The site on this target, a PIN-domain nucleic acid-binding protein from Gammaproteobacteria, poses a problem of mixed chemistry. Arginines, which are costly to strip of water, lie among methionines, aliphatic side chains and loops with exposed backbone. A binder has to accommodate all of these on one small surface.

The target sequence is: MVIRRWVVNASPLILLGKIDHLDLLFELADAVVVPRAVIGEIAAKPDGAQILHRLSRYVSYSAASDERVRREILGWDLGAGETQVIANAQLYGADRLVLDDIAARRCAMAMGFRVIGTLGVVGRAKRMGKLERAAPIIEHLRRAGLYVSEELMQRVLREVGE

The starting design, a 92-residue helical minibinder, is: SKADEERARIVKETLARILKAASNGDEAAGKKIVDDAVKNNKDLETIADILQGLIQIRMALIASGKDPKLLAIVTRVVLYFIDKYADIPAIV

A model of the two together, with the target as the first chain:
Amino acid sequence: MVIRRWVVNASPLILLGKIDHLDLLFELADAVVVPRAVIGEIAAKPDGAQILHRLSRYVSYSAASDERVRREILGWDLGAGETQVIANAQLYGADRLVLDDIAARRCAMAMGFRVIGTLGVVGRAKRMGKLERAAPIIEHLRRAGLYVSEELMQRVLREVGE
Amino acid sequence: SKADEERARIVKETLARILKAASNGDEAAGKKIVDDAVKNNKDLETIADILQGLIQIRMALIASGKDPKLLAIVTRVVLYFIDKYADIPAIV
């Protein structure tokens, strides 16, 4: 049986944590894996300790040790957390990598991985019947600091029938 | 499901067209097929699956080592797709 193993970067965890919707990740994935580099980035944020505490209560959450980074990733000049997300996926496999930064998404896709961003997590949760409405959640995310164009937001809302 | 089967058909067809263009040395035609696929498919998951399939074809060409010209063109079409349309897979 193949499980949906998702490796998650700091931005999605911080944003979903701020709006108290970490549950969406666990509704969509069978395992939520967070590299130590990402945990460090979250811990450095004002709300980080509380977000990490909430994460630790999910049975399918795990922290992962940082891995040696393959040379082909280093040339993409990504942040430490993003680099470790991709390195973990290369070593252990992943159903999806949860990444918001465009350069990180491009790298992950070039390395052969499916990606999803924070906006996409909400859209997918709505399509799978885990949310009644996506639009209020997306607005909360924007107030929490999610930067998305109006065009991309409207495309997600159209996709989910809102 | 019927929707899943139709998506699979469109993905396979689009990948075959890209591969035919690339095997003929026609990188520009490959990129145009990508642009048309993004323009013409209202199902975003279909677009994401085309990209994933093309990436897997590239990985198979790397592993085989048999056709460096085809690999080069497929690689440039993959990178074009990623560079221009990275947001689409991320919302699916």

Every structure and outcome here is predicted, and none rests on a binding measurement. The binder approaches with helix 3, helix 4 and its C-terminal tail. Residues numbered above 92 belong to the target, and all others named belong to the binder. Each round is compared with the parent sequence, meaning the best design up to that point.

## Round 1: L44D, I82M, D87S and A90D

Binder Leu44 rests on target Arg155 and Glu159, and Ile82 on Arg106, Met109 and Ala110. Asp87 pairs with Arg105 and touches Leu152, while Ala90 lies against Arg105 and shares a backbone hydrogen bond with Gly117. Set against the parent sequence, the variant's predicted binding is far inferior. No reliable pose emerges, so the loss cannot be traced to a particular replacement.

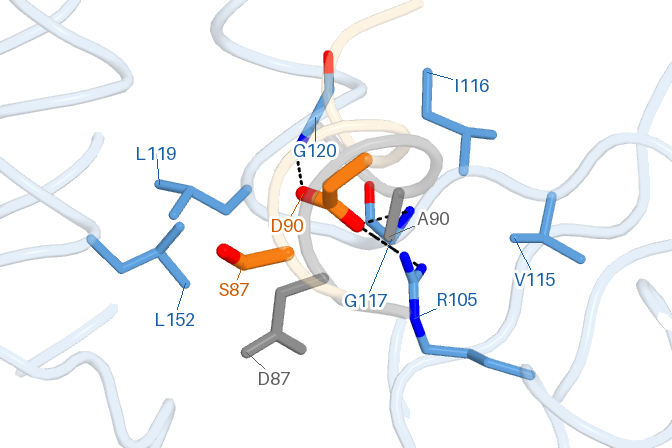
A90D and D87S near target Arg105, Gly117 and Leu152, with old side chains gray, new ones orange and target residues blue. Each close-up shows one of several predicted models, with close polar atoms joined by dashes; the discussion ignores those that don't recur across predictions.

## Round 2: P89L

Pro89, late in helix 4, sits against target Met109. The sequence containing P89L is predicted to bind much more tightly and becomes the parent sequence. Leucine only grazes Met109 and Val115, but binder Glu45 gains salt bridges to Arg114 and Arg124, and Ala86 moves from Ile102 to Met109. Proline lacks the amide hydrogen that a helix uses, so the gain probably comes from a better-formed last turn that reseats the binder.

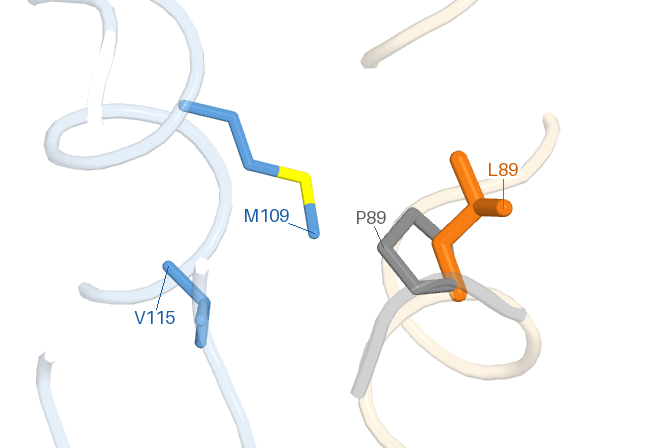
P89L beside target Met109 and Val115.

## Round 3: A90G

Ala90 now touches target Arg105 and Ile116 while bonding to the Gly117 backbone. In the model, the A90G variant engages the target less strongly than the parent sequence does. The backbone bond survives, but the methyl group's packing disappears, as does the bridge from Asp87 to Arg105. Alanine likely both fills a small space and steadies the helix.

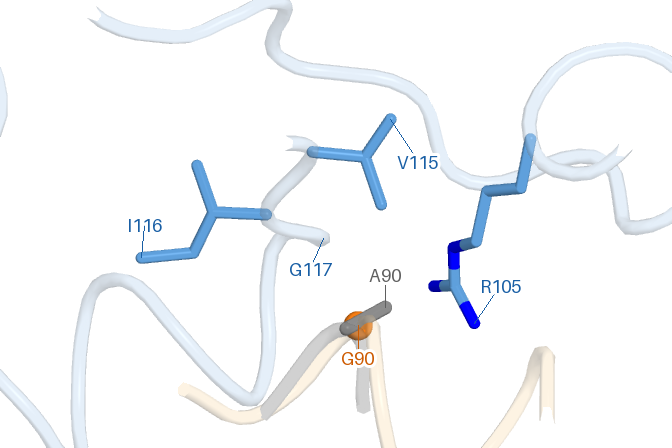
A90G with target Arg105, Ile116 and Gly117.

## Round 4: D83Q and D87I

On helix 4, Asp83 forms a salt bridge with target Arg106, and Asp87 with Arg105. With both replaced, predicted affinity worsens sharply. Gln83 still contacts Arg106, and Ile87 finds Ile102 and Leu152, but neither bridge remains. Nonpolar contact appears to be poor compensation for these charges, though their separate shares are unknown.

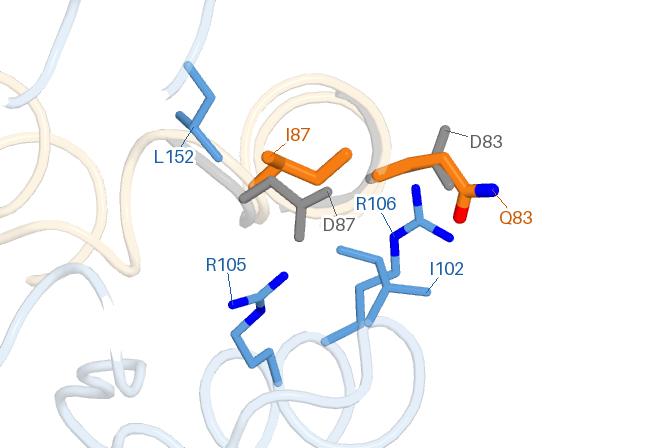
D83Q and D87I among target Ile102, Arg105, Arg106 and Leu152.

## Round 5: D83E and I91M

Asp83 pairs with target Arg106, and Ile91, in the tail, lies on Leu152, Arg155 and Val156. For the binder carrying both replacements, computed association is disfavored relative to the parent sequence. Glu83 keeps the bridge, and Met91 reaches Leu119 and Gly120 and bonds to Arg127 through its backbone, while binder Ile88 leaves Leu152. The contacts offer no clear explanation for the decline.

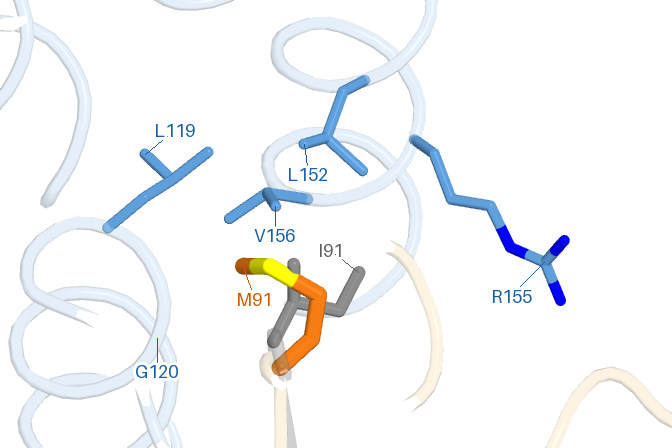
I91M among target Leu119, Gly120, Leu152 and Val156.

## Round 6: A48V, Q56K, A86V and I91L

In helix 3, Ala48 skims target Arg114 and Gln56 has no lasting partner. Ala86 touches Met109, and Ile91 covers Leu152, Arg155 and Val156. The variant's predicted grip is tighter than before, and all four replacements carry forward.

Val48 settles on Arg114, and Val86 spans Arg105 and Met109. Leu91 fits against Leu119, Leu152 and Val156, with a backbone bond to Arg127, while Lys56 stays free. Fuller nonpolar packing is a plausible cause, but no single replacement can claim it.

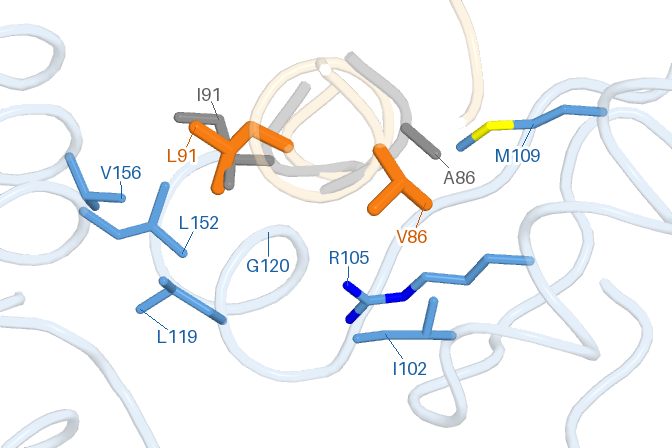
I91L and A86V with target Arg105, Met109, Leu119, Leu152 and Val156.

## Round 7: D49Y and A90L

Asp49 in helix 3 pairs with target Arg114, and Ala90 sits by Arg105 and Gly117. Compared with the parent sequence, modelled binding is far inferior, and the binder cannot be placed with confidence. The removal of an acid, crowding at position 90 or both could be responsible.

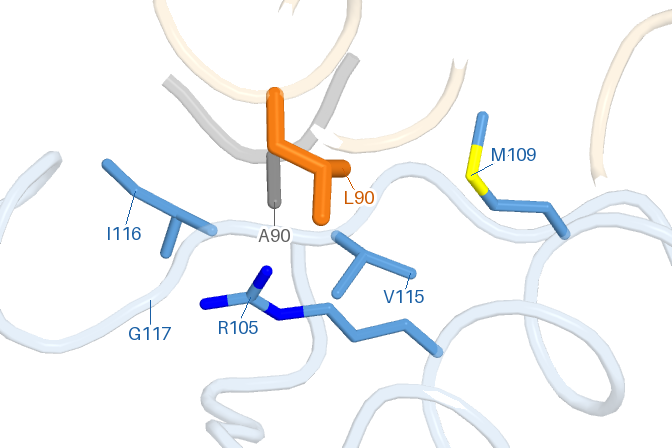
A90L near target Arg105, Ile116 and Gly117.

## Round 8: M59K

Met59 of helix 3 brushes target Met111. The sequence containing M59K is expected to bind about as tightly, and the parent sequence stays. Lysine makes only glancing contact with Met111 and Gly112, which suggests an edge position where its charge can remain in water.

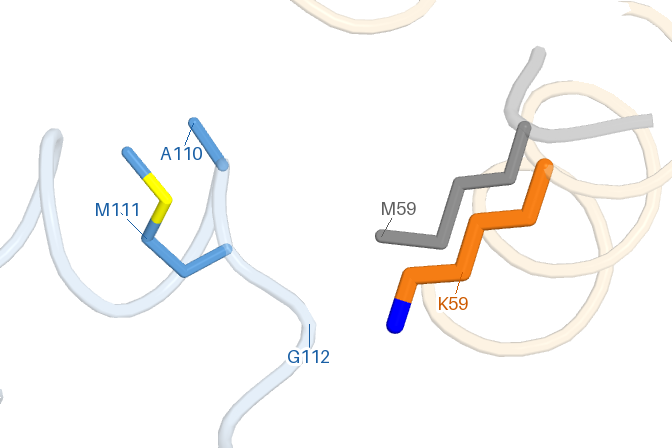
M59K beside target Ala110, Met111 and Gly112.

## Round 9: I82W, A90V, L91Q and V92W

Ile82 covers target Arg106, Met109 and Ala110, and Ala90 meets Arg105 and Gly117. Leu91 occupies the patch around Leu119, and the Val92 backbone bonds to Arg96. This variant is predicted to engage the target far less strongly than the parent sequence. It has no dependable pose, so added bulk and a polar group on a nonpolar patch are only possible causes.

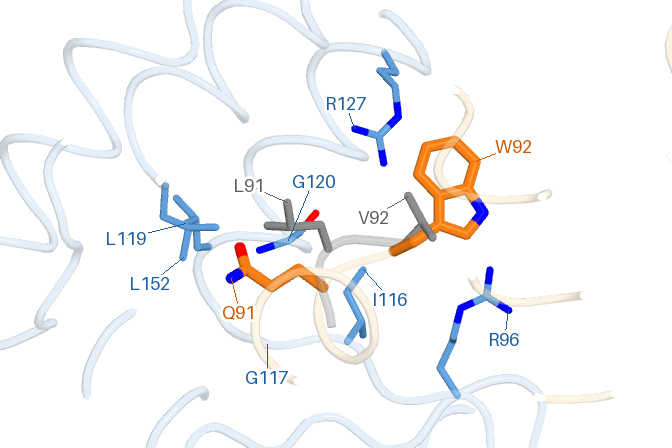
V92W and L91Q, laid onto the earlier design's pose, near target Arg96, Leu119, Arg127 and Leu152.

## Round 10: Q52E

Gln52 of helix 3 lies along target Arg114. With Q52E, computed affinity worsens, even though the glutamate forms a salt bridge with that arginine. Binder Glu45 and Asp49 already pair with Arg114, so another acid may cost more in repulsion and lost hydration than it returns.

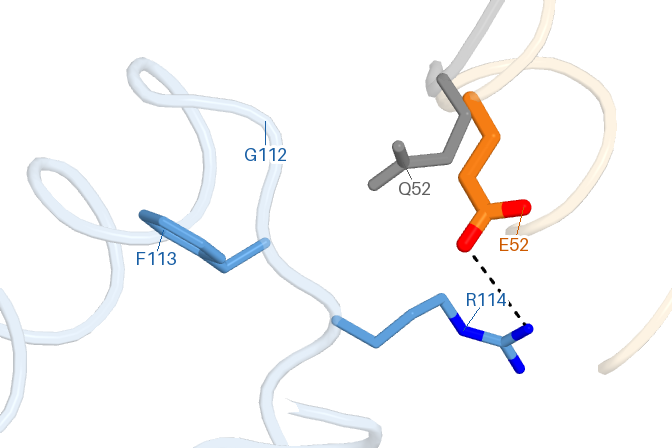
Q52E with target Gly112, Phe113 and Arg114.

## Round 11: E45D

Glu45, early in helix 3, bridges to target Arg96, Arg114 and Arg124. For the binder carrying E45D, predicted association is on par with the parent sequence, which is retained. The shorter aspartate reaches only Arg114, implying that the other bridges add little.

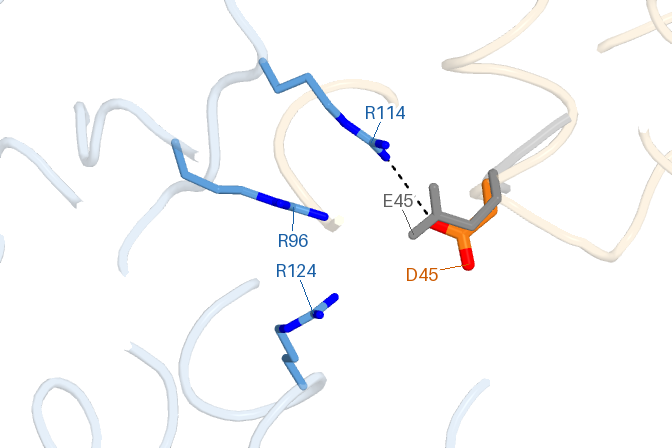
E45D facing target Arg96, Arg114 and Arg124.

## Round 12: V92I

The terminal Val92 bonds to target Arg96 through its backbone. The V92I variant's modelled grip is neither noticeably tighter nor looser, so valine stays. Isoleucine keeps the same bond, as might be expected of a contact that does not use the side chain.

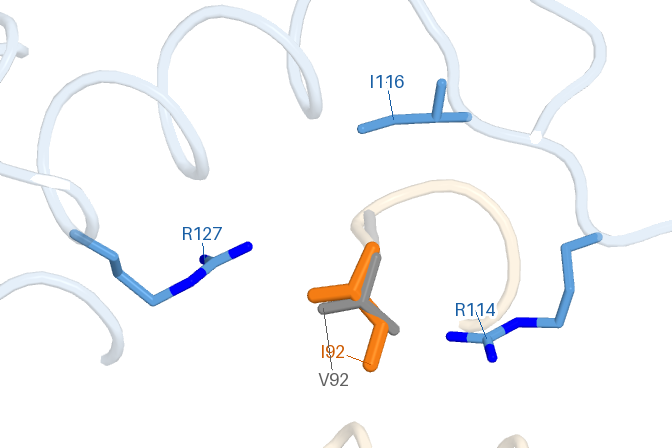
V92I near target Arg114, Ile116 and Arg127.

## Round 13: L89V

Leu89 now rests on target Met109. Set against the parent sequence, the L89V variant's predicted binding is far inferior. Valine also touches Met109, so the contacts do not account for the drop. Like proline, though less severely, beta-branched valine suits a helix less well than leucine, which again points to the shape of this turn.

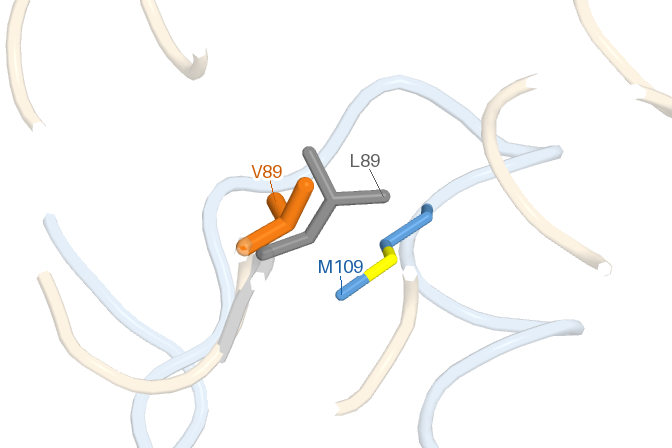
L89V against target Met109.

## Round 14: I55V and F81M

Ile55 in helix 3 touches target Gly112, while Phe81 in helix 4 has no persistent target contact. The sequence containing both replacements is predicted to bind more tightly and becomes the parent sequence. Val55 lightly skirts Met109, Ala110 and Gly112, and Met81 remains off the interface. Elsewhere, binder Leu51 gains Met109 and Leu44 regains Arg155. The helices may settle differently, through either replacement or both.

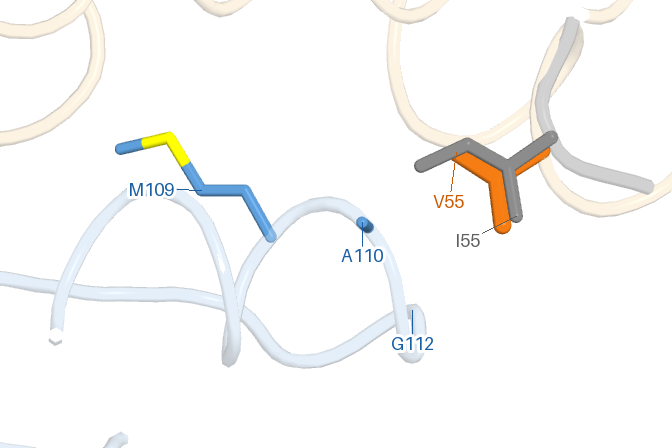
I55V beside target Met109, Ala110 and Gly112.

## Round 15: Q52D and I88V

Gln52 now only grazes the target loop from Gly112 to Arg114, and Ile88 of helix 4 is in marginal contact with Leu152 and Arg155. The variant is computed to engage the target less strongly than the parent sequence. Both new side chains make only faint contacts. The result echoes the earlier penalty for an acid at position 52, although I88V may contribute.

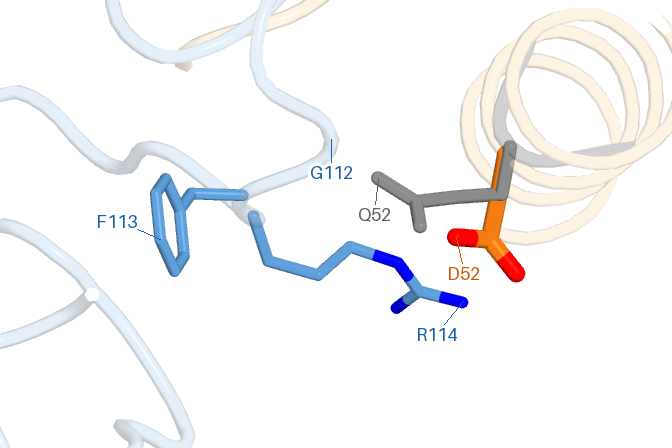
Q52D with target Gly112, Phe113 and Arg114.

## Round 16: V48I, D87L, A90G and L91K

Val48 brushes target Arg114, Asp87 pairs with Arg105, Ala90 bonds to Gly117, and Leu91 covers Leu119, Leu152 and Val156. With these replacements, predicted affinity worsens greatly and the pose shifts. Leu87 lies on Ile102, Arg105, Arg106 and Met109 with no salt bridge, Gly90 trades Gly117 for Arg105, and Lys91 gives up Leu119 and Val156. The end of helix 4 and the tail seem to lose their register.

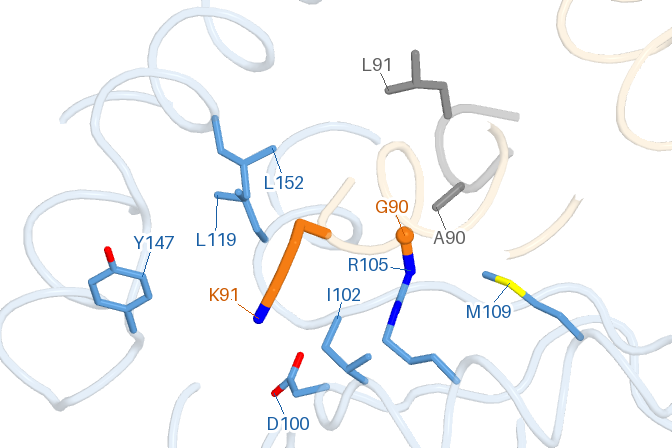
L91K and A90G, with the old binder laid onto the new pose, near target Arg105, Leu119 and Leu152.

## Round 17: A90S and L91R

Ala90 meets target Arg105 and Gly117, next to Leu91 on its nonpolar patch. For the binder carrying both replacements, modelled association is strongly disfavored relative to the parent sequence. Ser90 adds a hydrogen bond to Arg105. Arg91 bridges to Glu159 but leaves Leu119 and Leu152, and binder Leu44 loses Arg155 and Glu159. The new polar bonds apparently fail to repay the lost packing.

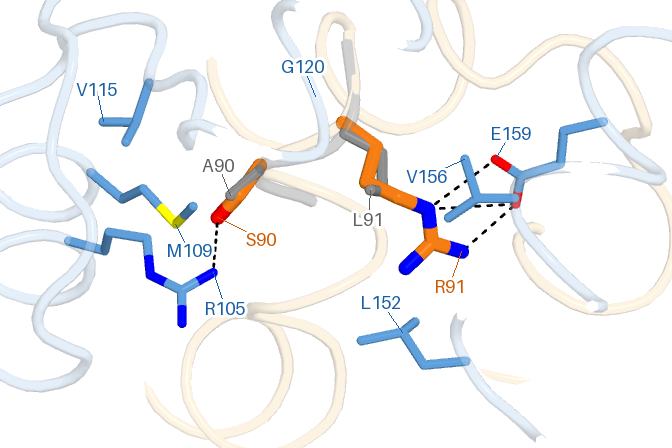
L91R and A90S among target Arg105, Leu152, Val156 and Glu159.

## Round 18: A3D and E45D

Ala3 in helix 1 has no stable target contact, and Glu45 now bridges to Arg114 and Arg124. The variant's predicted grip is about the same as before, and neither replacement is kept. Asp3 finds no partner and Asp45 holds only Arg114, again suggesting that either acid serves at position 45.

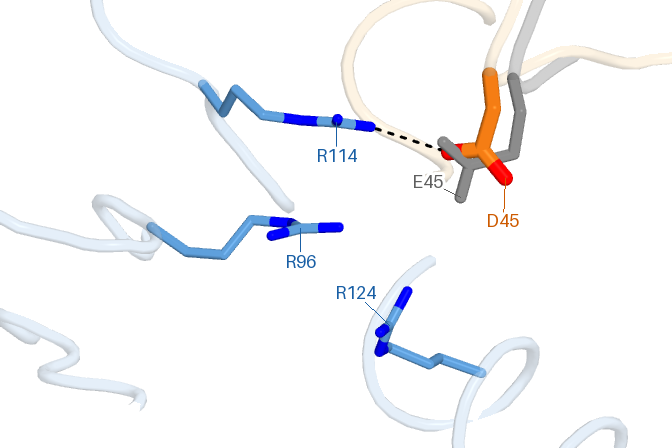
E45D with target Arg96, Arg114 and Arg124.

## The resulting design

The best design is that of round 14, which carries A48V, I55V, Q56K, F81M, A86V, P89L and I91L. It is predicted to bind far better than the start, and its interface is modelled with confidence.

Its sequence is: SKADEERARIVKETLARILKAASNGDEAAGKKIVDDAVKNNKDLETIVDILQGLVKIRMALIASGKDPKLLAIVTRVVLYMIDKYVDILALV

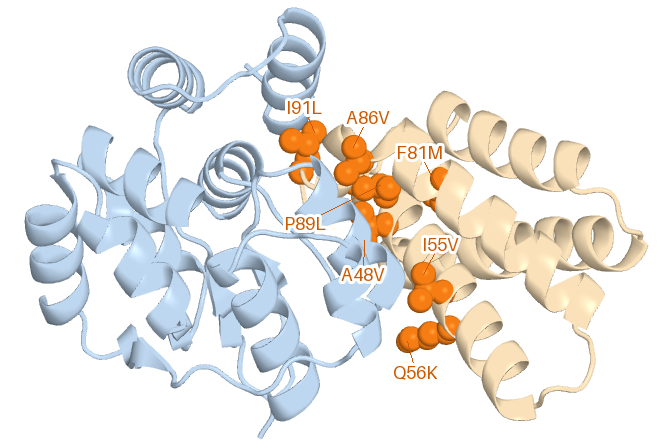
The whole final complex, with the target pale blue, the binder pale orange and side chains that differ from the start as orange spheres.

The predictions favor an interface carried by helix 4 and the tail. Leucine at binder position 89 has the clearest support, with proline and valine both far behind. Position 90 favors alanine, tucked against target Arg105 with its backbone bonded to Gly117. Glycine does worse there, and larger residues appear only in combinations that fare badly. The favored design also places Leu91 on target Leu119, Leu152 and Val156, and surrounds Met109 with nonpolar Leu51, Ile82, Val86 and Leu89.

Charge appears to help in specific places: aspartates at 83 and 87 for target Arg106 and Arg105, and acids at 45 and 49 for Arg114. Much of that evidence, like that for position 91, comes from combined replacements. Some latitude exists for aspartate at 45, lysine at 59 and isoleucine at 92. The predictions argue against adding an acid at 52, removing both of the bridging aspartates on helix 4, or exchanging the nonpolar packing at 90 and 91 for polar contacts.